# Nanobody swaps against a bacterial WGR domain-containing protein

The target is a bacterial WGR domain-containing protein.

Target sequence: MRMWMVPPETMCRQHLLGEHVELHMFVGTIKKGRGIDGFLEQRILEPFAIEQRHEALVAEMTRRGYNHKSPLYSPALPLKLKQVTVDAKASLTKLLRRCPECSALHSKIEKQ

Starting nanobody (VHH), numbered sequentially along the chain: QVQLQESGGGLVQAGGSLRLSCAASAALSSFSYIGWYRQAPGKERAAAAAALSDGGTWAADSVKGRFTISRDNAKNTVYLQMNSLKPEDTAVYYCAARLRNSIDDPYWGQGTQVTVSS

The two are predicted to dock like this:
Amino acid sequence: MRMWMVPPETMCRQHLLGEHVELHMFVGTIKKGRGIDGFLEQRILEPFAIEQRHEALVAEMTRRGYNHKSPLYSPALPLKLKQVTVDAKASLTKLLRRCPECSALHSKIEKQ
Amino acid sequence: QVQLQESGGGLVQAGGSLRLSCAASAALSSFSYIGWYRQAPGKERAAAAAALSDGGTWAADSVKGRFTISRDNAKNTVYLQMNSLKPEDTAVYYCAARLRNSIDDPYWGQGTQVTVSS
């Protein structure tokens, strides 16, 4: 369970839909008051980016013809968490090493 | 449950060739991809080459032009033709496949050793 924060057009169907689901799971975790410190420490959750990230994923899902009807509204967050970011460059490197489909999409984009 | 069976590994001289096979227990059309990862001693496992669901193939830059992946859909099998082998290609090669519409980790074969001597 993580936020990738890489360009959504680079992500294969499984990673795109997977991150979309995981954003909803993060919001549910936060609303229930469950601990998120592990995700913050690993730099795989960017709490103040959740709504914007969800909209970016939904826009790409829409472009691909995938249906999405669930809005996402993040709860109020402590302002100290605004400093927590995901390293998108490191995330992309990891994604391309582990996923042939994401690597193929990235290569097509690089050739444009 | 998908089973993957690799074969074709072994010892080969630098500049030589090997062909790996991976037989799947399901139709190749069931997968979003099927292909090979490799893990050299002391390194992380990394994707090397794959057959993709759109009918195309992908290969990592380190093997592009030397490794070619092909399909036999009737046998549910993919092949990795490895040419111009180098000592740095020495690794355990694992077949991996992910089901379409799944966000789960891929299925893995048991691995086959490829050793390239200088």
């Amino acid at each position: 369970m993580r936020m990738w924060m890489v360009p959504p057009e680079t992500m294969c169907r499984q990673h795109l839909l997977g991150e979309h689901v995981e954003l909803h799971m993060f919001v549910g975790t936060i609303k229930k008051g469950r601990g998120i410190d592990g995700f913050l420490e690993q730099r795989i959750l960017e709490p103040f980016a959740i709504e914007q990230r969800h909209e970016a994923l939904v826009a790409e899902m829409t472009r691909r013809g995938y249906n999405h009807k669930s809005p996402l509204y993040s709860p109020a967050l402590p302002l100290k968490l605004k400093q927590v970011t995901v390293d998108a460059k490191a995330s992309l490197t990891k994604l391309l090493r582990r996923c042939p489909e994401c690597s193929a999409l990235h290569s097509k984009i690089e050739k444009q | 449950q998908v089973q993957l069976q690799e074969s074709g590994g072994g010892l080969v001289q630098a500049g030589g060739s090997l062909r790996l096979s991976c037989a799947a227990s399901a139709a190749l059309s069931s997968f979003s991809y099927i292909g090979w990862y490799r893990q050299a001693p002391g390194k992380e496992r990394a994707a090397a080459a794959a057959a993709l669901s759109d009918g195309g193939t992908w290969a990592a830059d380190s093997v592009k032009g030397r490794f070619t992946i092909s399909r036999d859909n009737a046998k549910n099998t993919v092949y990795l033709q490895m040419n111009s082998l180098k000592p740095e290609d020495t690794a355990v090669y694992y077949c991996a496949a992910r089901l379409r519409n799944s966000i789960d980790d891929p299925y893995w074969g048991q691995g086959t050793q490829v050793t390239v001597s200088s």

Binding has not been measured, and every structure and outcome here comes from a predictive model.

## Candidate 1

Q: What does I103T, in the binder's CDR3, do to the starting design?

A: It is predicted to be severely damaging. I103 rests against target Q14, whereas with threonine the model cannot place the binder reliably. A polar, branched side chain may suit this spot poorly, though the contacts do not establish why. The starting sequence remains the working design.

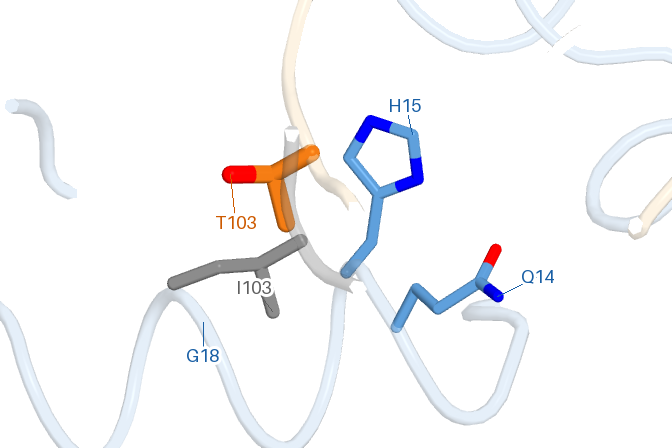
I103T near target Q14, H15 and G18, with the old side chain gray, the new one orange and target residues blue. Throughout, dashed lines are the polar contacts of just the one model drawn; the text goes by what most predictions agree on, which may be fewer bonds.

## Candidate 2

Q: How does the CDR3 swap N101L fare?

A: It is expected to reduce affinity and is dropped. Binder N101 only grazes target R13 and Q14, yet the leucine variant has no dependable binding position. Leucine's side chain cannot form hydrogen bonds, which plausibly matters beside these polar residues.

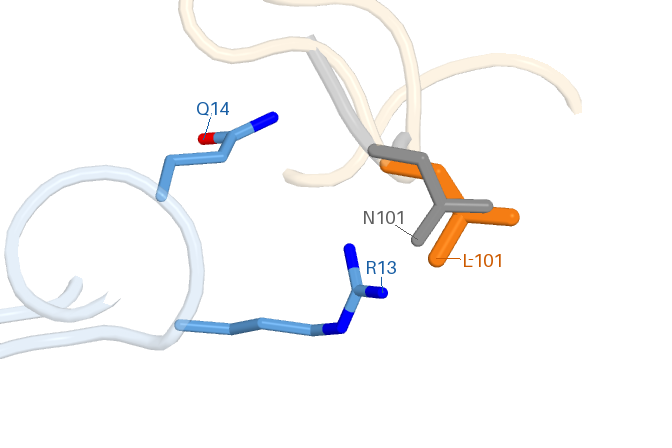
N101L beside target R13 and Q14.

## Candidate 3

Q: What follows from W58V+R98V+S102L, spanning CDR2 and CDR3?

A: The binder is far less likely to bind, by the model. Binder W58 covers target P100, S103 and A104, while binder R98 leans on target Q14 and S102 brushes it. The valines remove much of this contact surface, and no convincing complex emerges. Blame cannot be assigned to one swap, and none is kept.

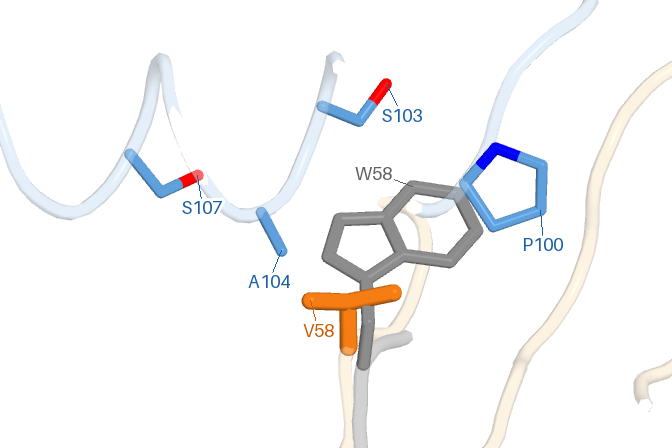
W58V laid onto the earlier design's pose, with target P100, S103 and A104.

## Candidate 4

Q: What happens with Y33V in CDR1?

A: This swap is predicted to diminish binding sharply. Binder Y33 lies against target P100 and E101, and with valine the placement becomes uncertain. Aromatic rings stack well against proline, and valine probably lacks the reach and flat face to substitute. Tyrosine stays.

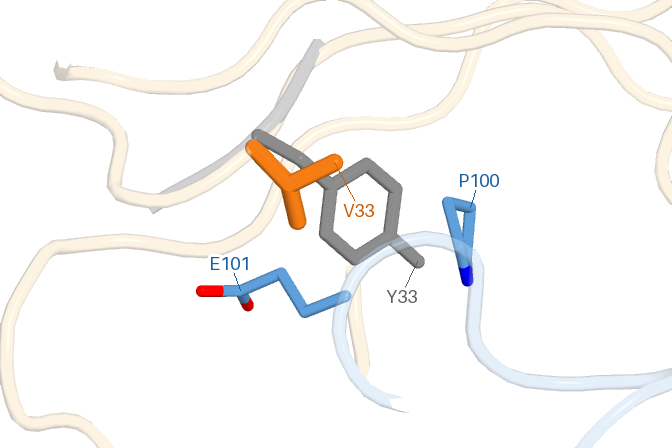
Y33V superimposed on the earlier pose, near target P100 and E101.

## Candidate 5

Q: How does W58F in CDR2 compare with the working design?

A: It is expected to reduce affinity. Tryptophan spans target P100, S103 and A104, while phenylalanine leaves the model unsure where the binder sits. Aromatic character alone seems insufficient, and this helical patch may need the broader double ring. W58 is retained.

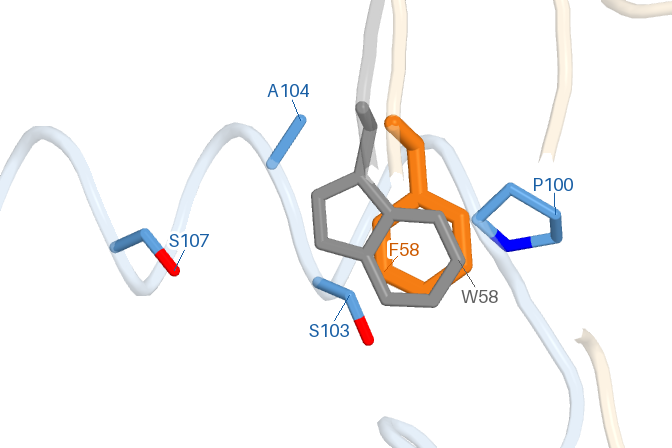
W58F with target P100, S103, A104 and S107.

## Candidate 6

Q: What is the effect of S32P+Y33R+R100G, in CDR1 and CDR3?

A: The combination is predicted to be highly damaging and is set aside. It removes the hydroxyl that binder S32 bonds to target E101, the Y33 ring against target P100 and E101, and binder R100's faint contact with target Q14. No reliable arrangement remains. Proline and glycine could also reshape the loops, but the separate effects are unknown.

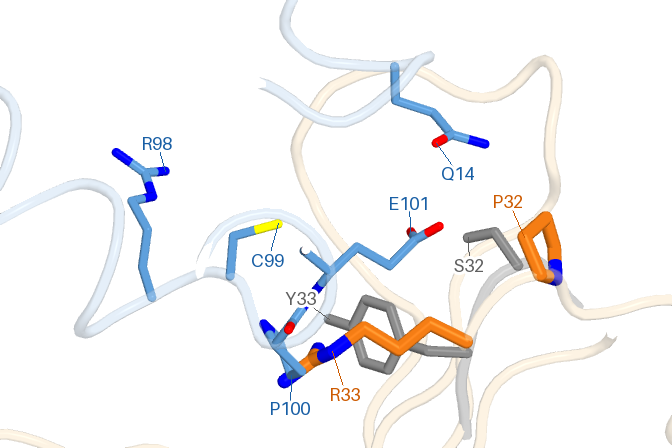
Y33R and S32P overlaid on the earlier pose, with target Q14, P100 and E101.

## Candidate 7

Q: Where does A50I+R98S+S102N, in CDR2 and CDR3, leave the binder?

A: By the model, it is much less likely to bind. Binder A50 touches target P100, and binder R98 and, marginally, S102 meet target Q14. The variant cannot be positioned with confidence. Isoleucine may crowd the proline, or serine may fall short of Q14, but neither is tested alone. The working design is unchanged.

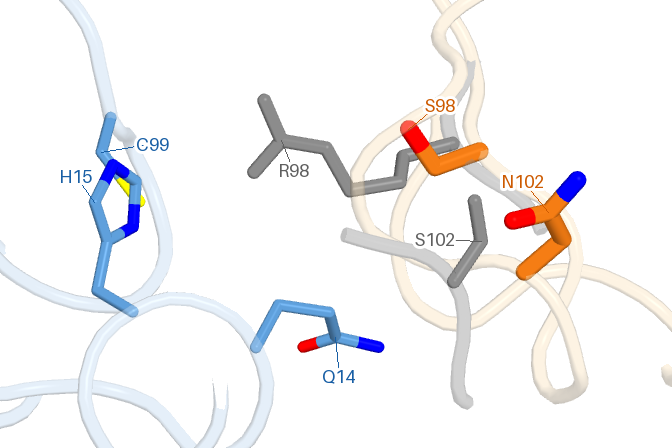
R98S and S102N placed on the earlier pose, near target Q14, H15 and C99.

## Candidate 8

Q: What comes of S32G+A50V+R100Y, with a swap in each CDR?

A: A large reduction in affinity is expected, so all are discarded. Glycine cannot make binder S32's side-chain bond to target E101, valine adds bulk where A50 meets target P100, and tyrosine replaces an arginine that skims target Q14. The model finds no trustworthy fit, and any of these could be responsible.

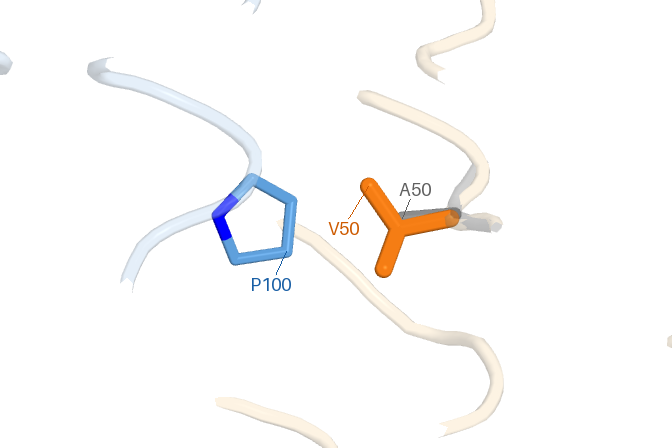
A50V laid onto the earlier pose, beside target P100.

## Candidate 9

Q: What does the CDR2 swap L52F do?

A: It is predicted to boost binding. Binder L52 hardly reaches target P100, E101 and A104, but phenylalanine settles against them. Its broad ring likely fills space along the helix, next to the surfaces covered by binder Y33 and W58. The candidate comes out ahead despite losing the salt bridge from binder D54 to target K108, and becomes the working design.

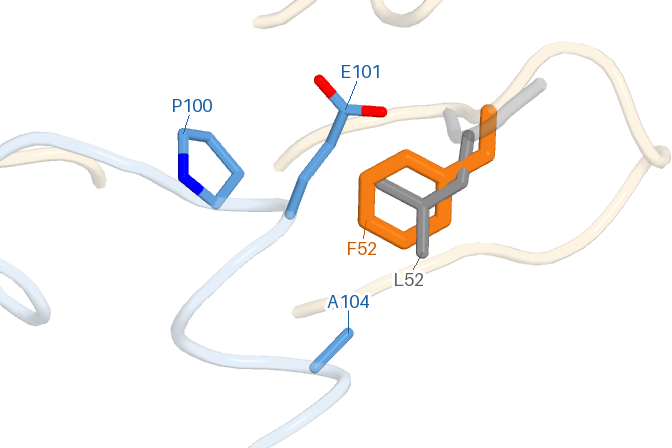
L52F with target P100, E101 and A104.

## Candidate 10

Q: How does S32A+A50F+N101Q, across the CDRs, fare?

A: It is predicted to diminish binding greatly. In the working design, binder S32 hydrogen-bonds to target E101, A50 touches target P100, and N101 now rests on and hydrogen-bonds to target R13. The variant lacks a credible placement. A missing hydroxyl, a crowding ring or an overlong amide could each contribute, and none is carried forward.

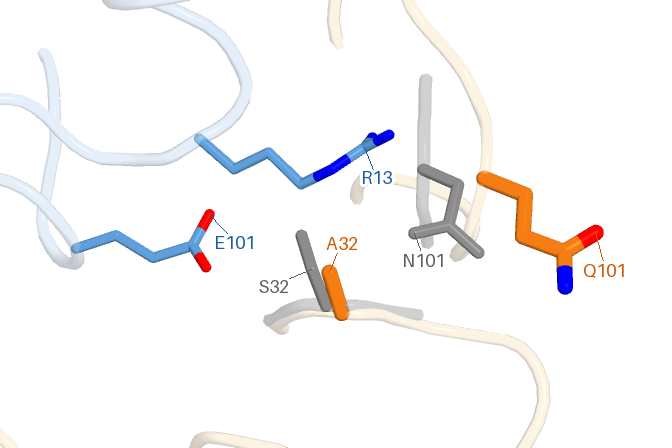
N101Q and S32A superimposed on the earlier pose, with target R13 and E101.

## Candidate 11

Q: What is the outcome of Y33D in CDR1?

A: The model rates this variant far less likely to bind. The binder ring that meets target P100 and E101 is gone, and the complex is no longer well defined. Aspartate may be repelled by E101, but neutral valine also fares badly, so the missing ring is the likelier common cause. Y33 stays.

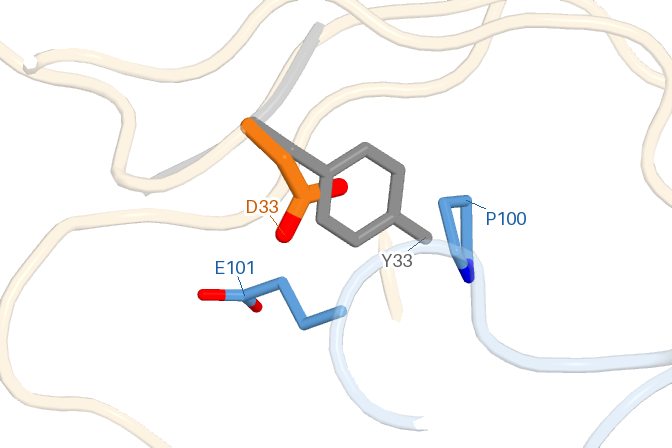
Y33D overlaid on the earlier pose, near target P100 and E101.

## Candidate 12

Q: What results from I34V+I103A+D104Y, in CDR1 and CDR3?

A: Together they are predicted to be advantageous. Binder A103 makes a backbone hydrogen bond to target Q14 in place of isoleucine's packing, and Y104 lies against Q14 where aspartate had no lasting contact. Position 34 has no consistent contact either way. Elsewhere, binder E44 now nestles against target R97, and binder D105 forms a salt bridge with target R98.

A smaller residue beside a new ring may let CDR3 sit closer, although the credit cannot be divided. All three swaps enter the working design.

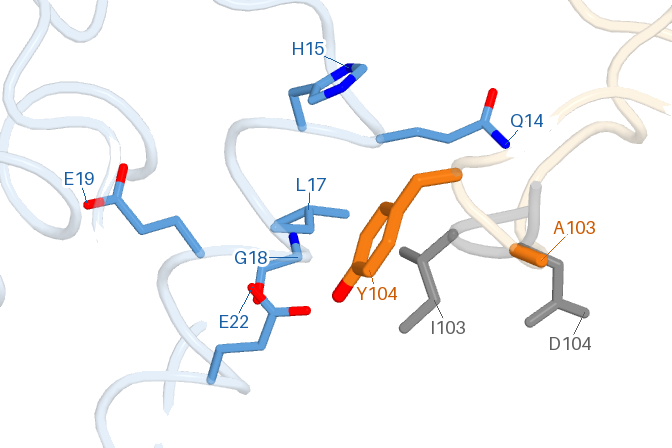
D104Y and I103A with target Q14, H15, G18 and E22.

## Candidate 13

Q: What does S102G in CDR3 change?

A: It is expected to enhance affinity. Binder S102 only brushes target Q14, whereas glycine hydrogen-bonds to it through the backbone. Binder Y104 also gains contact with target W4, while binder A47 loses touch with target P100. Glycine probably lets the loop bend into a shape that presents its backbone to Q14. The swap joins the working design.

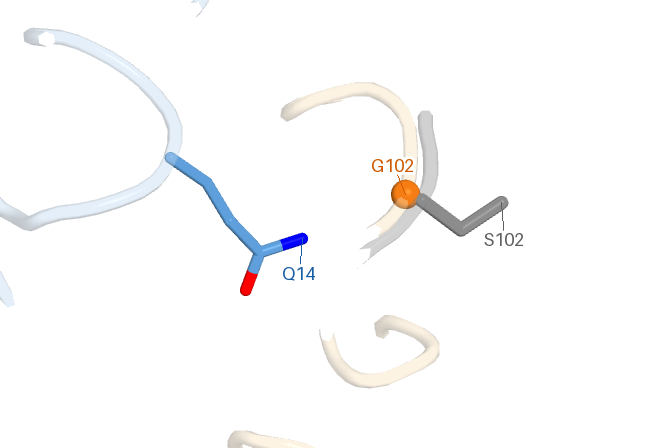
S102G beside target Q14.

## Candidate 14

Q: How does the CDR3 swap Y104F turn out?

A: It is predicted to diminish binding. Binder Y104 sits against target W4, Q14, H15, G18 and E22, and hydrogen-bonds to E22. Phenylalanine keeps only the Q14 contact. Binder S32 and A103 also lose their bonds to Q14, though A47 regains target P100. Since only a hydroxyl is removed, its bond to E22 likely anchors the ring and steadies the nearby loops. Tyrosine is kept.

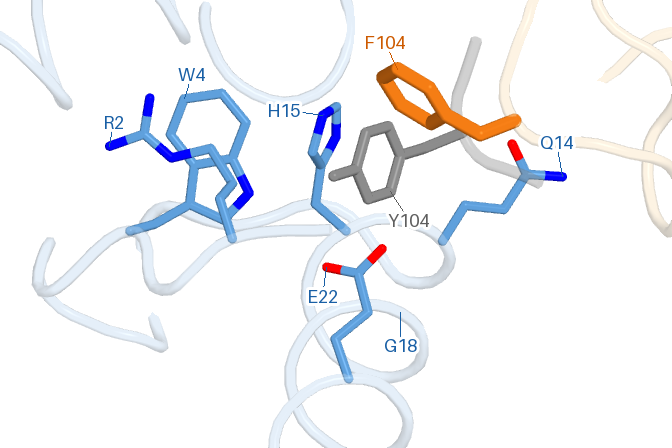
Y104F with target W4, Q14, H15, G18 and E22.

## Candidate 15

Q: What effect does S32Q in CDR1 have?

A: Affinity is expected to fall steeply. Binder S32 now hydrogen-bonds to both target Q14 and E101, and with glutamine the model settles on no clear complex. Glutamine can form such bonds too, but is probably too long for this gap. The working design keeps serine.

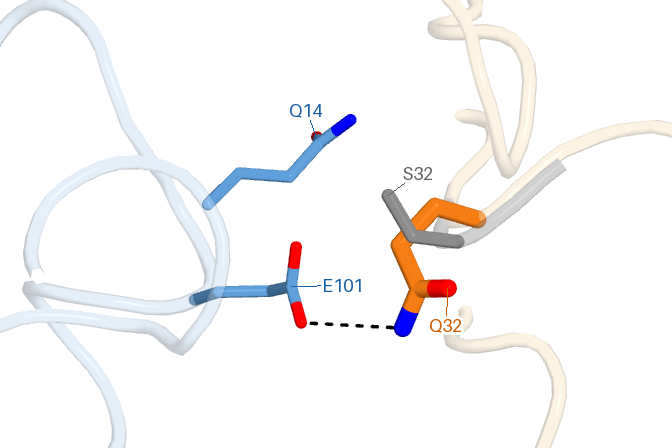
S32Q with target Q14 and E101.

## Candidate 16

Q: How does R98H+R100H+Y104K, all in CDR3, compare?

A: It is predicted to be very damaging and is not adopted. By now binder R98 rests on and hydrogen-bonds to target Q14 and forms a salt bridge with target E101, while binder R100 just skims Q14. Histidine is shorter and mostly uncharged, and lysine lacks the ring that Y104 lays between target W4 and E22. The binder's placement becomes unreliable, with no single swap identifiable as the cause.

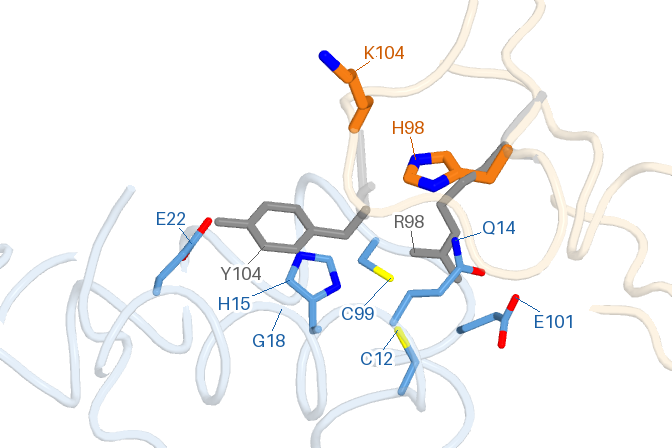
Y104K and R98H laid onto the earlier pose, with target Q14, H15, E22 and E101.

## Candidate 17

Q: What happens with N101G+Y104D+D105P in CDR3?

A: This candidate is less likely to bind, by the model. Binder G101 loses asparagine's bond to target R13, and P105 gives up a marginal contact with target R98. D104 hydrogen-bonds to target H15 but loses tyrosine's broad contact and its bond to E22. Binder A47 returns to target P100, but S32, L99 and A103 lose their bonds to target Q14. The swaps together appear to loosen the grip on this helix, and the working design stands.

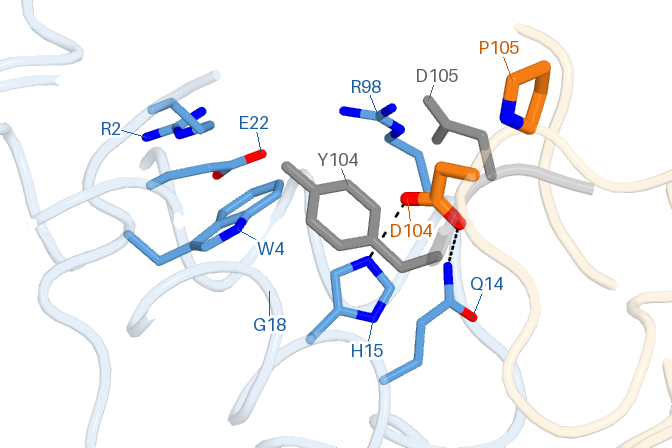
Y104D and D105P with target W4, Q14, H15, E22 and R98.

## What the predictions favor

The best design is candidate 13, carrying I34V+L52F+S102G+I103A+D104Y. It is predicted to be far more likely to bind than the start, with moderate confidence in the modelled interface.

Final sequence: QVQLQESGGGLVQAGGSLRLSCAASAALSSFSYVGWYRQAPGKERAAAAAAFSDGGTWAADSVKGRFTISRDNAKNTVYLQMNSLKPEDTAVYYCAARLRNGAYDPYWGQGTQVTVSS

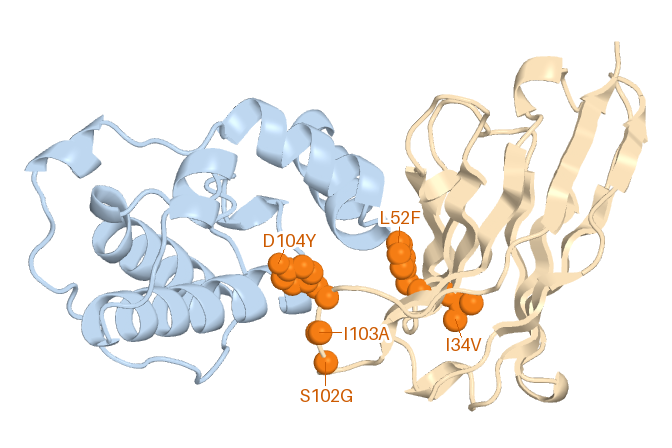
The final complex, with the target pale blue, the binder pale orange and side chains that differ from the start as orange spheres.

Around target P100, E101, S103 and A104, the predictions favor broad aromatic side chains: binder Y33, F52 and W58. Small A50 also meets P100, and every larger replacement fares badly, though always alongside other swaps. Binder framework residues Y37, E44, A46 and A47 hold the neighboring target R97 and R98, but are untested by swaps.

Around target Q14, the predictions favor well-placed hydrogen bonds. Short, polar binder S32 and long, positive binder R98 each link Q14 to target E101. Binder L99, G102 and A103 bond to Q14 through the backbone, which small side chains at 102 and 103 seem to help. Binder N101 offers an amide to target R13, and Y104 supplies both a ring for the surface around target W4, H15 and G18 and a hydroxyl for E22.

The predictions argue against shrinking the binder's aromatics at 33 and 58, lengthening S32, putting leucine at 101 or threonine at 103, and removing the hydroxyl of Y104.